# A minibinder for an SCP2 domain-containing protein

Our target is an SCP2 domain-containing protein from Bacillales.

Target sequence: MGNPLNALSLDEIWAKIGQELEAKPEPIQDEHIRYEFIIDEKGEVTRWQLLLDKGRAEIFPGIAGEPACTLELSGKHFRKLLTGDLNSMAAFMTGKLKVFGNVGFALKLENLLKEYQFTG

Starting binder: MSELRRLFRELARRFAEKYGREGEALAKAGAAAIYAARSRNGYSEEIDEIRDRFADFYESLSPEEQEDVIREFEEIARELQ

The predicted pose of the binder on its target:
Amino acid sequence: MGNPLNALSLDEIWAKIGQELEAKPEPIQDEHIRYEFIIDEKGEVTRWQLLLDKGRAEIFPGIAGEPACTLELSGKHFRKLLTGDLNSMAAFMTGKLKVFGNVGFALKLENLLKEYQFTG
Amino acid sequence: MSELRRLFRELARRFAEKYGREGEALAKAGAAAIYAARSRNGYSEEIDEIRDRFADFYESLSPEEQEDVIREFEEIARELQ
Repeated sequence: MGNPLNALSLDEIWAKIGQELEAKPEPIQDEHIRYEFIIDEKGEVTRWQLLLDKGRAEIFPGIAGEPACTLELSGKHFRKLLTGDLNSMAAFMTGKLKVFGNVGFALKLENLLKEYQFTG
Repeated sequence: MSELRRLFRELARRFAEKYGREGEALAKAGAAAIYAARSRNGYSEEIDEIRDRFADFYESLSPEEQEDVIREFEEIARELQ
């Protein structure tokens, strides 16, 4: 069956990410990192940045600063990453996820995202 | 850096013992991908082809074997932090 986030646009998904990170700051209390996402949503490529800074999260459409790690993936795989259905290392090794930077940061993000439920 | 190269060489030996020559290739492909990610100009058609071969072999493994392979690379990636 399909991913529950399939019914949402990228804009709606990012709004939910912001809401959940704001509601539960504990998992990001020790974070100080900017992630970038390049997402291919059915041929339309968009860029997003997520700044995690000591319990706070800011989401930027487009480029707002220098990322420590850029993740490039399809909208399908992005949704799977958020729901815990994508193993980042496996995706990276099989080409479903392209990483610019330290792959360890992608693993850290995967584990952090498992603390949240972006569907509800 | 010499420690990271040693870790990948050891991984290649273990994968060769466990999965044969395709296992050795898998370890080398994974190392190449991790090095490519760290370089601003590391991605190329050659690296993409190596990752395709990785994907084919990896997908032929059992779920348990896949988990073991991924765990090994995750351990090495943690050494990068």

Every structure and binding change here is a computer's prediction, not an experimental observation.

## Helix 4 and its neighbours

Carrying E72L, the binder is predicted to bind worse than the starting design, our template until something beats it. Neither side chain keeps a steady hold on the target from this helix 4 position. Elsewhere, binder Ile34 loses contact with target Met93, so the effect may be indirect.

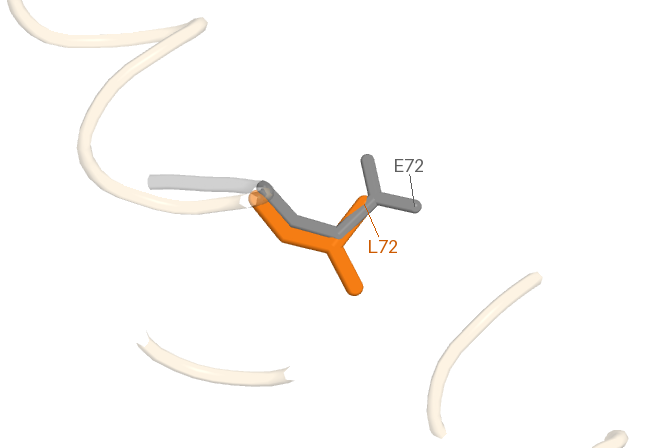
E72L, with no target residue near enough to draw; close-ups show old side chains in gray, new ones in orange and target residues in blue. Each close-up shows one of several predicted models, with close polar atoms joined by dashes; a bond that most other predictions lack is treated as absent in the text.

For E74I, predicted binding is lower. Binder Glu74 rests against target Met89 and Leu107, close to the like charge of target Glu110. Isoleucine keeps both contacts and removes that charge. It sounds favorable, and the contacts don't explain the loss.

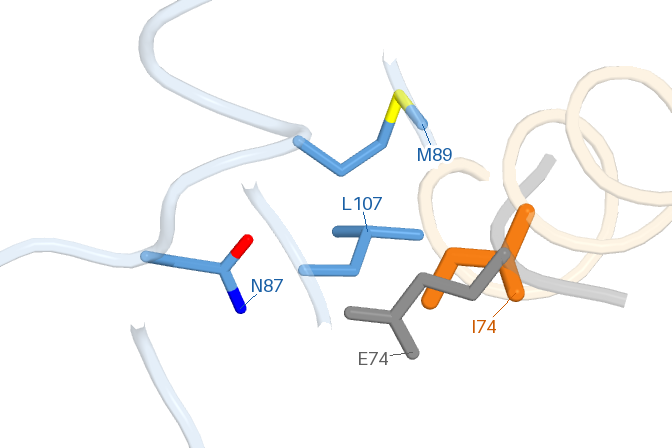
E74I beside target Asn87, Met89 and Leu107.

Y19N+A33I is expected to lower affinity. Binder Tyr19, in helix 1, has no stable target contact, while Ala33, in helix 2, lies against target Phe92. The model cannot place this variant reliably, and we cannot separate the two mutations.

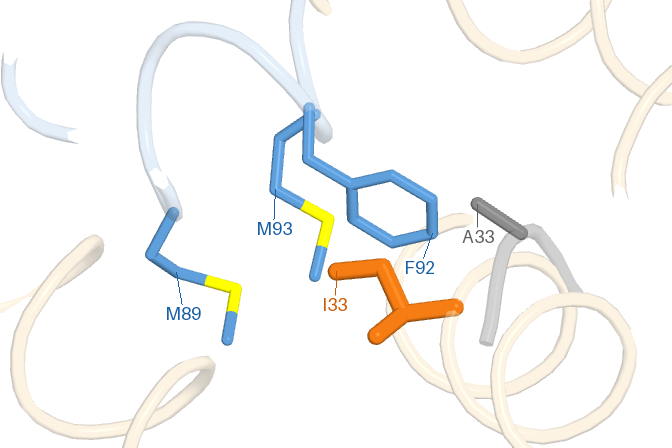
A33I, overlaid on the template's pose, with target Met89, Phe92 and Met93.

E74D+A77T also makes the binder a weaker partner in the prediction. Aspartate keeps the negative charge at 74 on a shorter side chain, and threonine enlarges a helix 4 alanine that only grazes target Met89, Asn102, Gly104 and Leu107. Both suit helices less well, which may matter, but the binding geometry is uncertain.

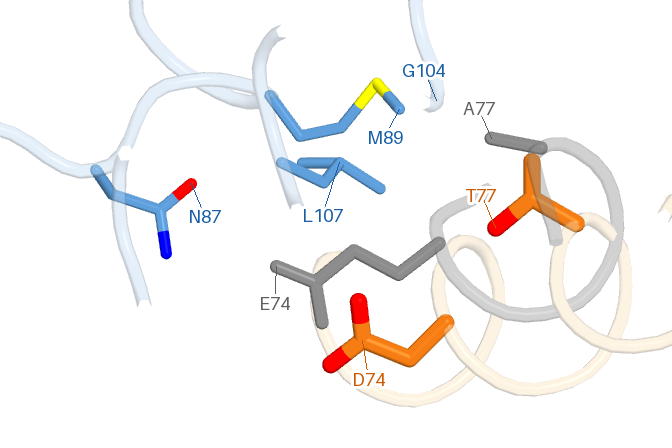
E74D+A77T, overlaid on the template's pose, with target Asn87, Met89, Gly104 and Leu107.

## Around target Phe92 and Thr94

With A55V, the binder is predicted to bind far worse than the template. Binder Ala55, in helix 3, sits against target Thr94. The valine variant finds no convincing placement, suggesting too little room for a branched side chain.

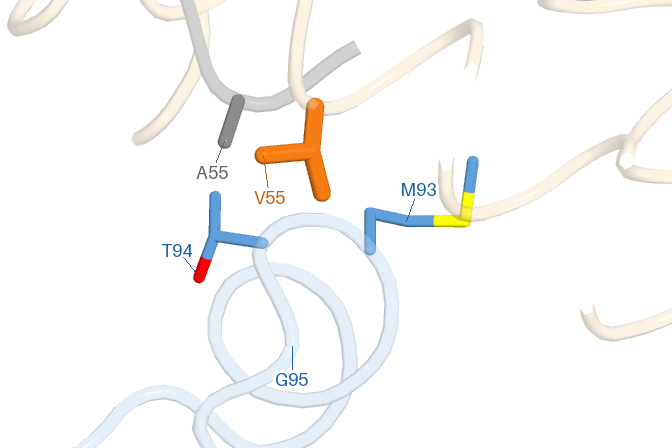
A55V near target Met93, Thr94 and Gly95.

For A37M, computed binding is far lower. Binder Ala37, in helix 2, touches target Phe92 and Val99 and forms a backbone-to-backbone hydrogen bond with Gly101. With methionine, the model cannot settle on a complex. Perhaps a long nonpolar side chain fits poorly beside these polar backbone groups.

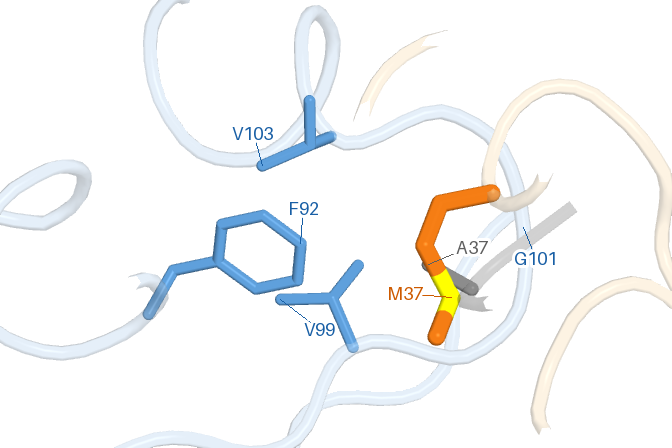
A37M among target Phe92, Val99, Gly101 and Val103.

A33I+E74V is expected to raise affinity, and this variant becomes the template. Binder Ile33 reaches target Met93 as well as Phe92, while Val74 keeps Met89 and Leu107 without a charge facing Glu110. Binder Arg51 gains contact with target Thr94 and Gly95 but loses its hydrogen bond to Leu97's backbone. Binder Ile34 lets go of Phe92, and Ala37 of Val99. Fuller hydrophobic coverage is a plausible explanation, though neither mutation can claim the credit alone.

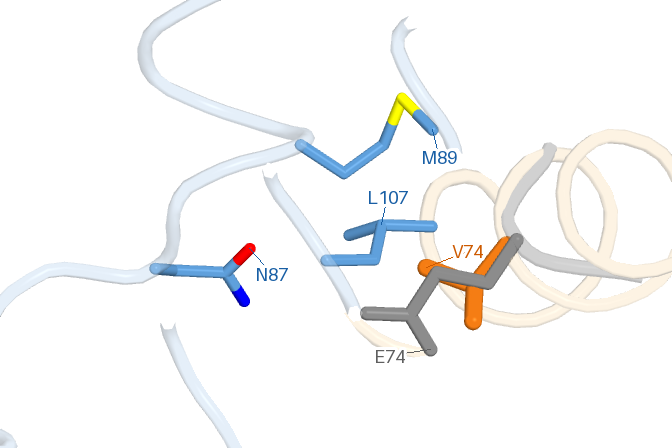
E74V beside target Asn87, Met89 and Leu107.

## The methionine patch and the strand

F73L is predicted to weaken the binder's grip. In helix 4, leucine touches target Met89 and Met93 just as phenylalanine does. Methionine side chains associate well with aromatic rings, so the broader ring may simply fit better.

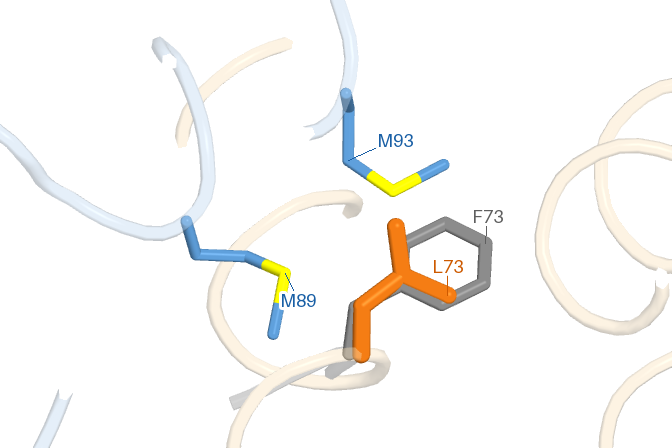
F73L against target Met89 and Met93.

Carrying Y43F+D48L, the binder is modelled as binding worse than the template. Its loop residue Tyr43 lies along target strand residues Lys98, Val99 and Phe100 and hydrogen bonds to Val99's backbone. Phenylalanine, lacking the hydroxyl, gives all this up and touches Phe92 instead. Binder Arg51 also loses its bond to Phe92's backbone. Position 48, in helix 3, makes no lasting contact either way, so I suspect the hydroxyl, without being able to isolate it.

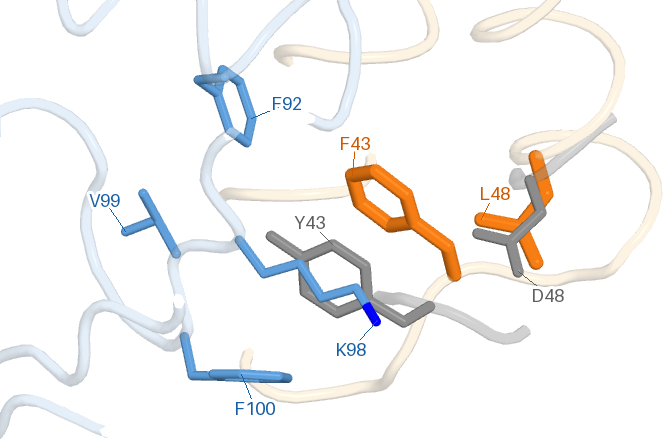
Y43F+D48L with target Phe92, Lys98, Val99 and Phe100.

For R38K+I70Q, predicted binding drops. Either basic residue at 38, in helix 2, merely brushes target Gly101 and Asn102. In helix 4, Ile70 covers target Met89 and Ala90, whereas glutamine contacts Asn87 and hydrogen bonds to it. That bond may be poor compensation for the hydrophobic packing, although lysine could contribute too.

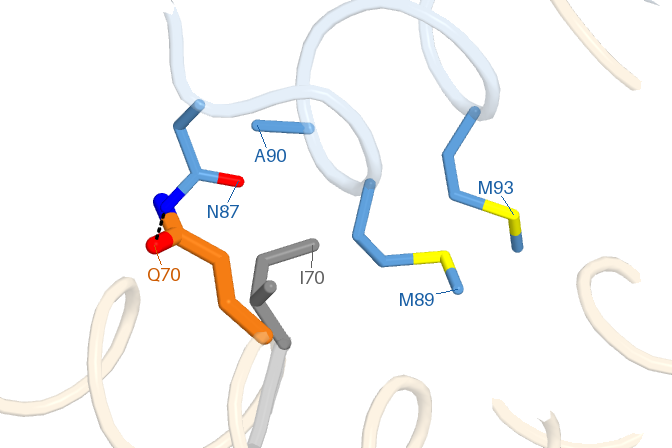
I70Q near target Asn87, Met89, Ala90 and Met93.

V74K is expected to leave affinity about the same, so we keep valine. Lysine's hydrocarbon stem can still lie against target Met89 and Leu107, while Met89 trades its contact with binder Phe73 for one with Ile34. No salt bridge to target Glu110 appears, and the positive charge brings no evident benefit.

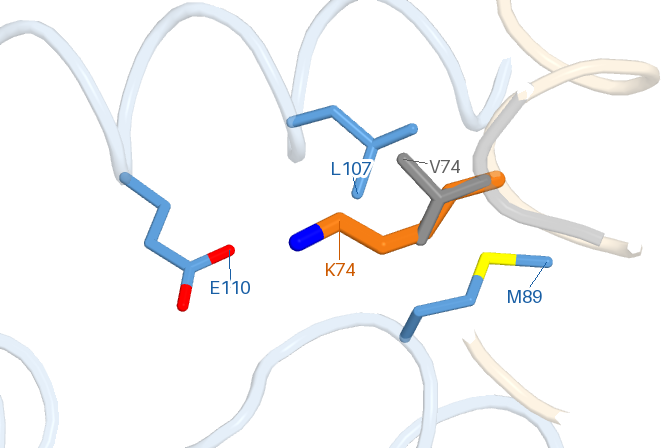
V74K with target Met89, Leu107 and Glu110.

## Along the target's backbone

R51S+F54L, both in helix 3, is predicted to make the binder bind worse. Arg51 hydrogen bonds to target Phe92's backbone and leans on Thr94 and Gly95; serine hardly reaches the target. Leucine at 54 retains Met93. Binder Ile34 shifts from Met93 to Phe92, Tyr58 shifts from Thr94 to Ala90, and Asp48 gains a salt bridge with target Lys98. These gains apparently cannot offset shortening the two side chains.

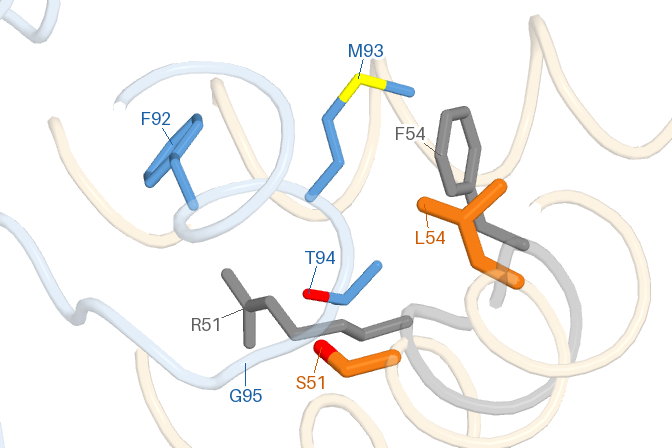
R51S+F54L beside target Phe92, Met93, Thr94 and Gly95.

Carrying A37Q, the binder is predicted to bind better, giving us a new template. Alanine offers contact with target Phe92 and a backbone bond to Gly101. Glutamine touches Phe92 and Val103 and hydrogen bonds to the backbones of both Val99 and Gly101. It is about as long as methionine, so its polar amide probably makes the difference.

Elsewhere, binder Phe54 gains target Thr94, and Gln81 swaps its hydrogen bond to Gly104's backbone for one to Asn102. Binder Phe73 loses Met89, and Val74 loses Leu107.

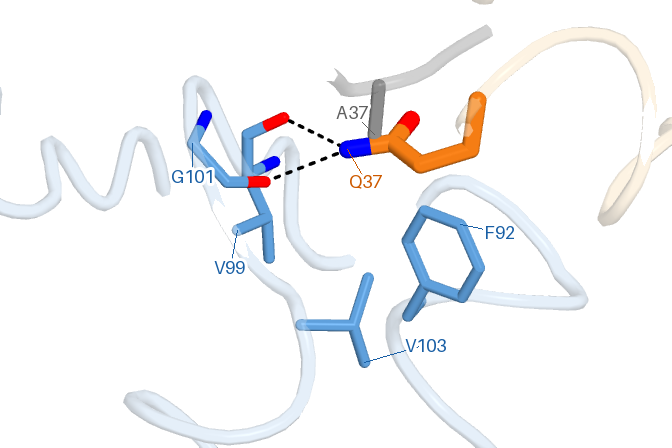
A37Q among target Phe92, Val99, Gly101 and Val103.

## Target Met93 and the helix 4 face

For F73N, computed binding is far lower. Asparagine still touches target Met93, and binder Val74 even regains Leu107. But a small polar amide is probably poor cover for a methionine. As with leucine, keeping the contact does not seem to replace the ring.

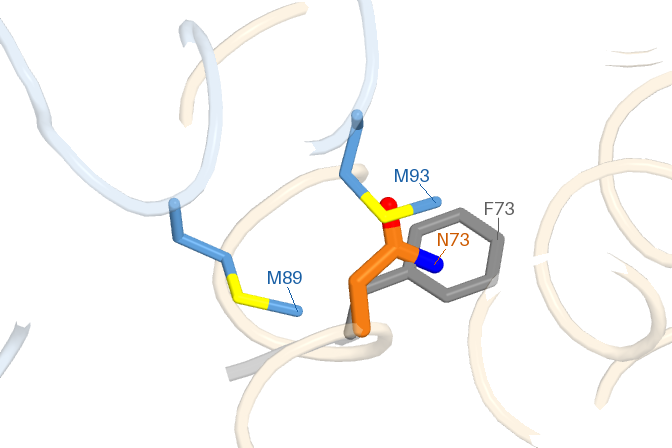
F73N against target Met89 and Met93.

I34V+R78L is expected to raise affinity, and both mutations enter the template. In helix 2, Ile34 only skims target Met89, Phe92 and Met93, yet the smaller valine settles against Met93. In helix 4, Arg78 grazes target Leu107 and Asn111, whereas leucine makes firm contact with Leu107. Binder Gln81 also nestles against target Asn102. Both mutations seem to improve the hydrophobic fit, though we cannot divide the gain between them.

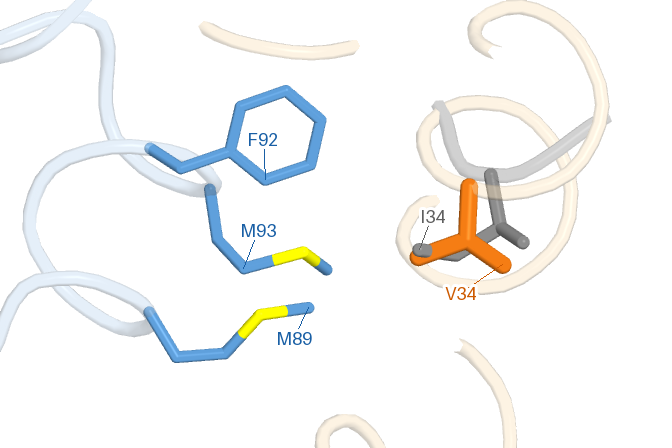
I34V near target Met89, Phe92 and Met93.

Y58D+F73E makes the binder bind far worse in the prediction, with no trustworthy arrangement of the complex. Tyr58, in helix 3, lies on target Thr94, and Phe73 on Met93. Replacing both rings with acids presumably removes packing surface and puts charges where they are costly to bury.

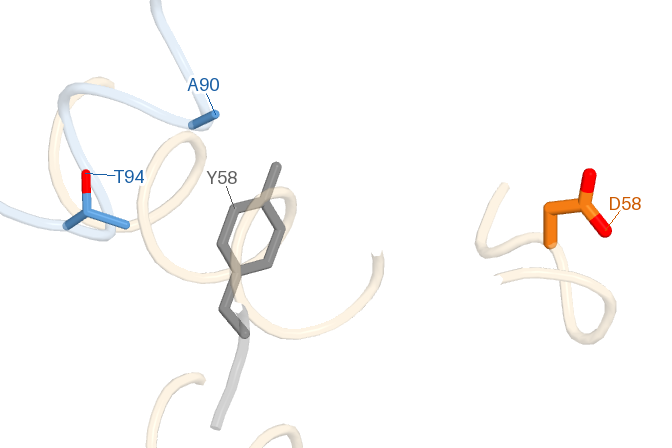
Y58D, overlaid on the template's pose, with target Ala90 and Thr94.

With I70G, the binder is predicted to bind far worse than the template, and its placement is again unreliable. Glycine has no side chain to cover target Met89 and Ala90, and may also loosen helix 4. Together with the glutamine variant, this argues for a substantial hydrophobic residue here.

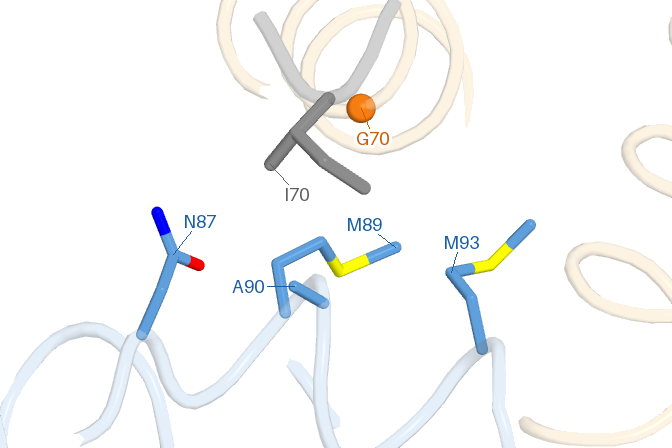
I70G, overlaid on the template's pose, with target Asn87, Met89, Ala90 and Met93.

## The binder's tail and loop

For L80V, predicted binding is lower. Neither residue steadily touches the target here, but the neighbouring Gln81 loses its packing against target Asn102. Valine favors helices less than leucine does, so it may unsettle the end of helix 4.

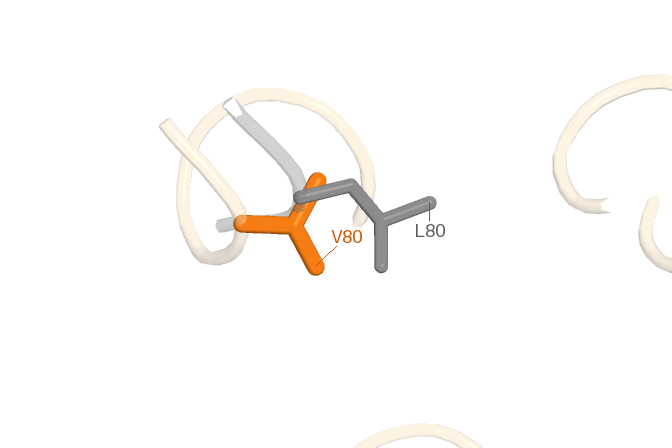
L80V, with no target residue near enough to draw.

Y43G is expected to lower affinity sharply. Binder Tyr43's contacts with target Lys98, Val99 and Phe100 disappear, along with its hydrogen bond to Val99's backbone. This single mutation supports the idea that tyrosine anchors the loop to the target's strand.

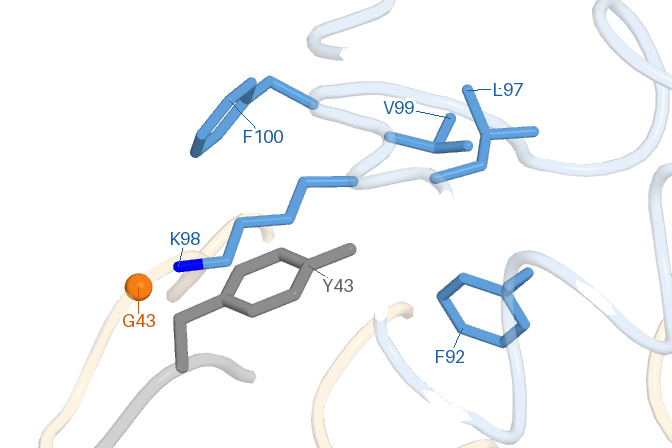
Y43G with target Phe92, Leu97, Lys98, Val99 and Phe100.

## What this target wants

The best design carries A33I+I34V+A37Q+E74V+R78L. It is predicted to bind far better than the starting binder, with a confidently modelled interface.

Final binder: MSELRRLFRELARRFAEKYGREGEALAKAGAAIVYAQRSRNGYSEEIDEIRDRFADFYESLSPEEQEDVIREFVEIALELQ

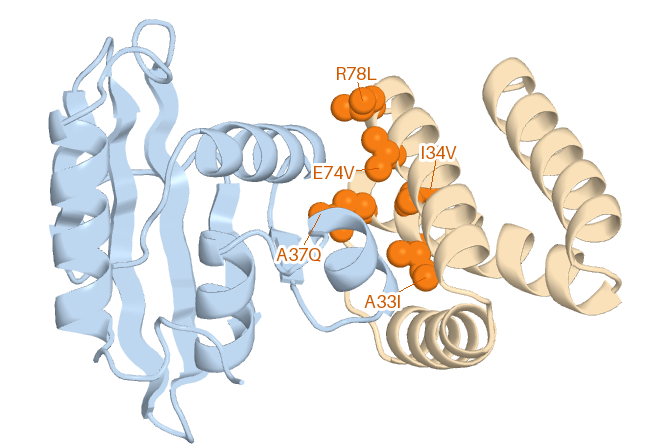
The final complex, with the target pale blue, the binder pale orange and side chains that differ from the start as orange spheres.

The predictions favor well-fitted hydrophobic cover for target Met89, Ala90, Phe92, Met93 and Leu107. Binder Ile33, Val34, Phe54, Ile70, Phe73, Val74, Ala77 and Leu78 supply it, with the clearest evidence for a ring at 73 and nonpolar bulk at 70. Position 74 also accepts lysine. Against target Thr94, the favored design keeps a small Ala55 alongside aromatic Phe54 and Tyr58.

Beside that patch, the predictions favor side chains that both pack and hydrogen bond: binder Gln37 to the backbones of target Val99 and Gly101, Tyr43 to that of Val99, Arg51 to that of Phe92, and Gln81 to Asn102.

They argue against shrinking 43, 70 or 73, making 70 or 73 polar, and placing valine at 55 or methionine at 37. Even binder positions 72 and 80, with no steady target contact, lose predicted affinity when mutated, so they too deserve care.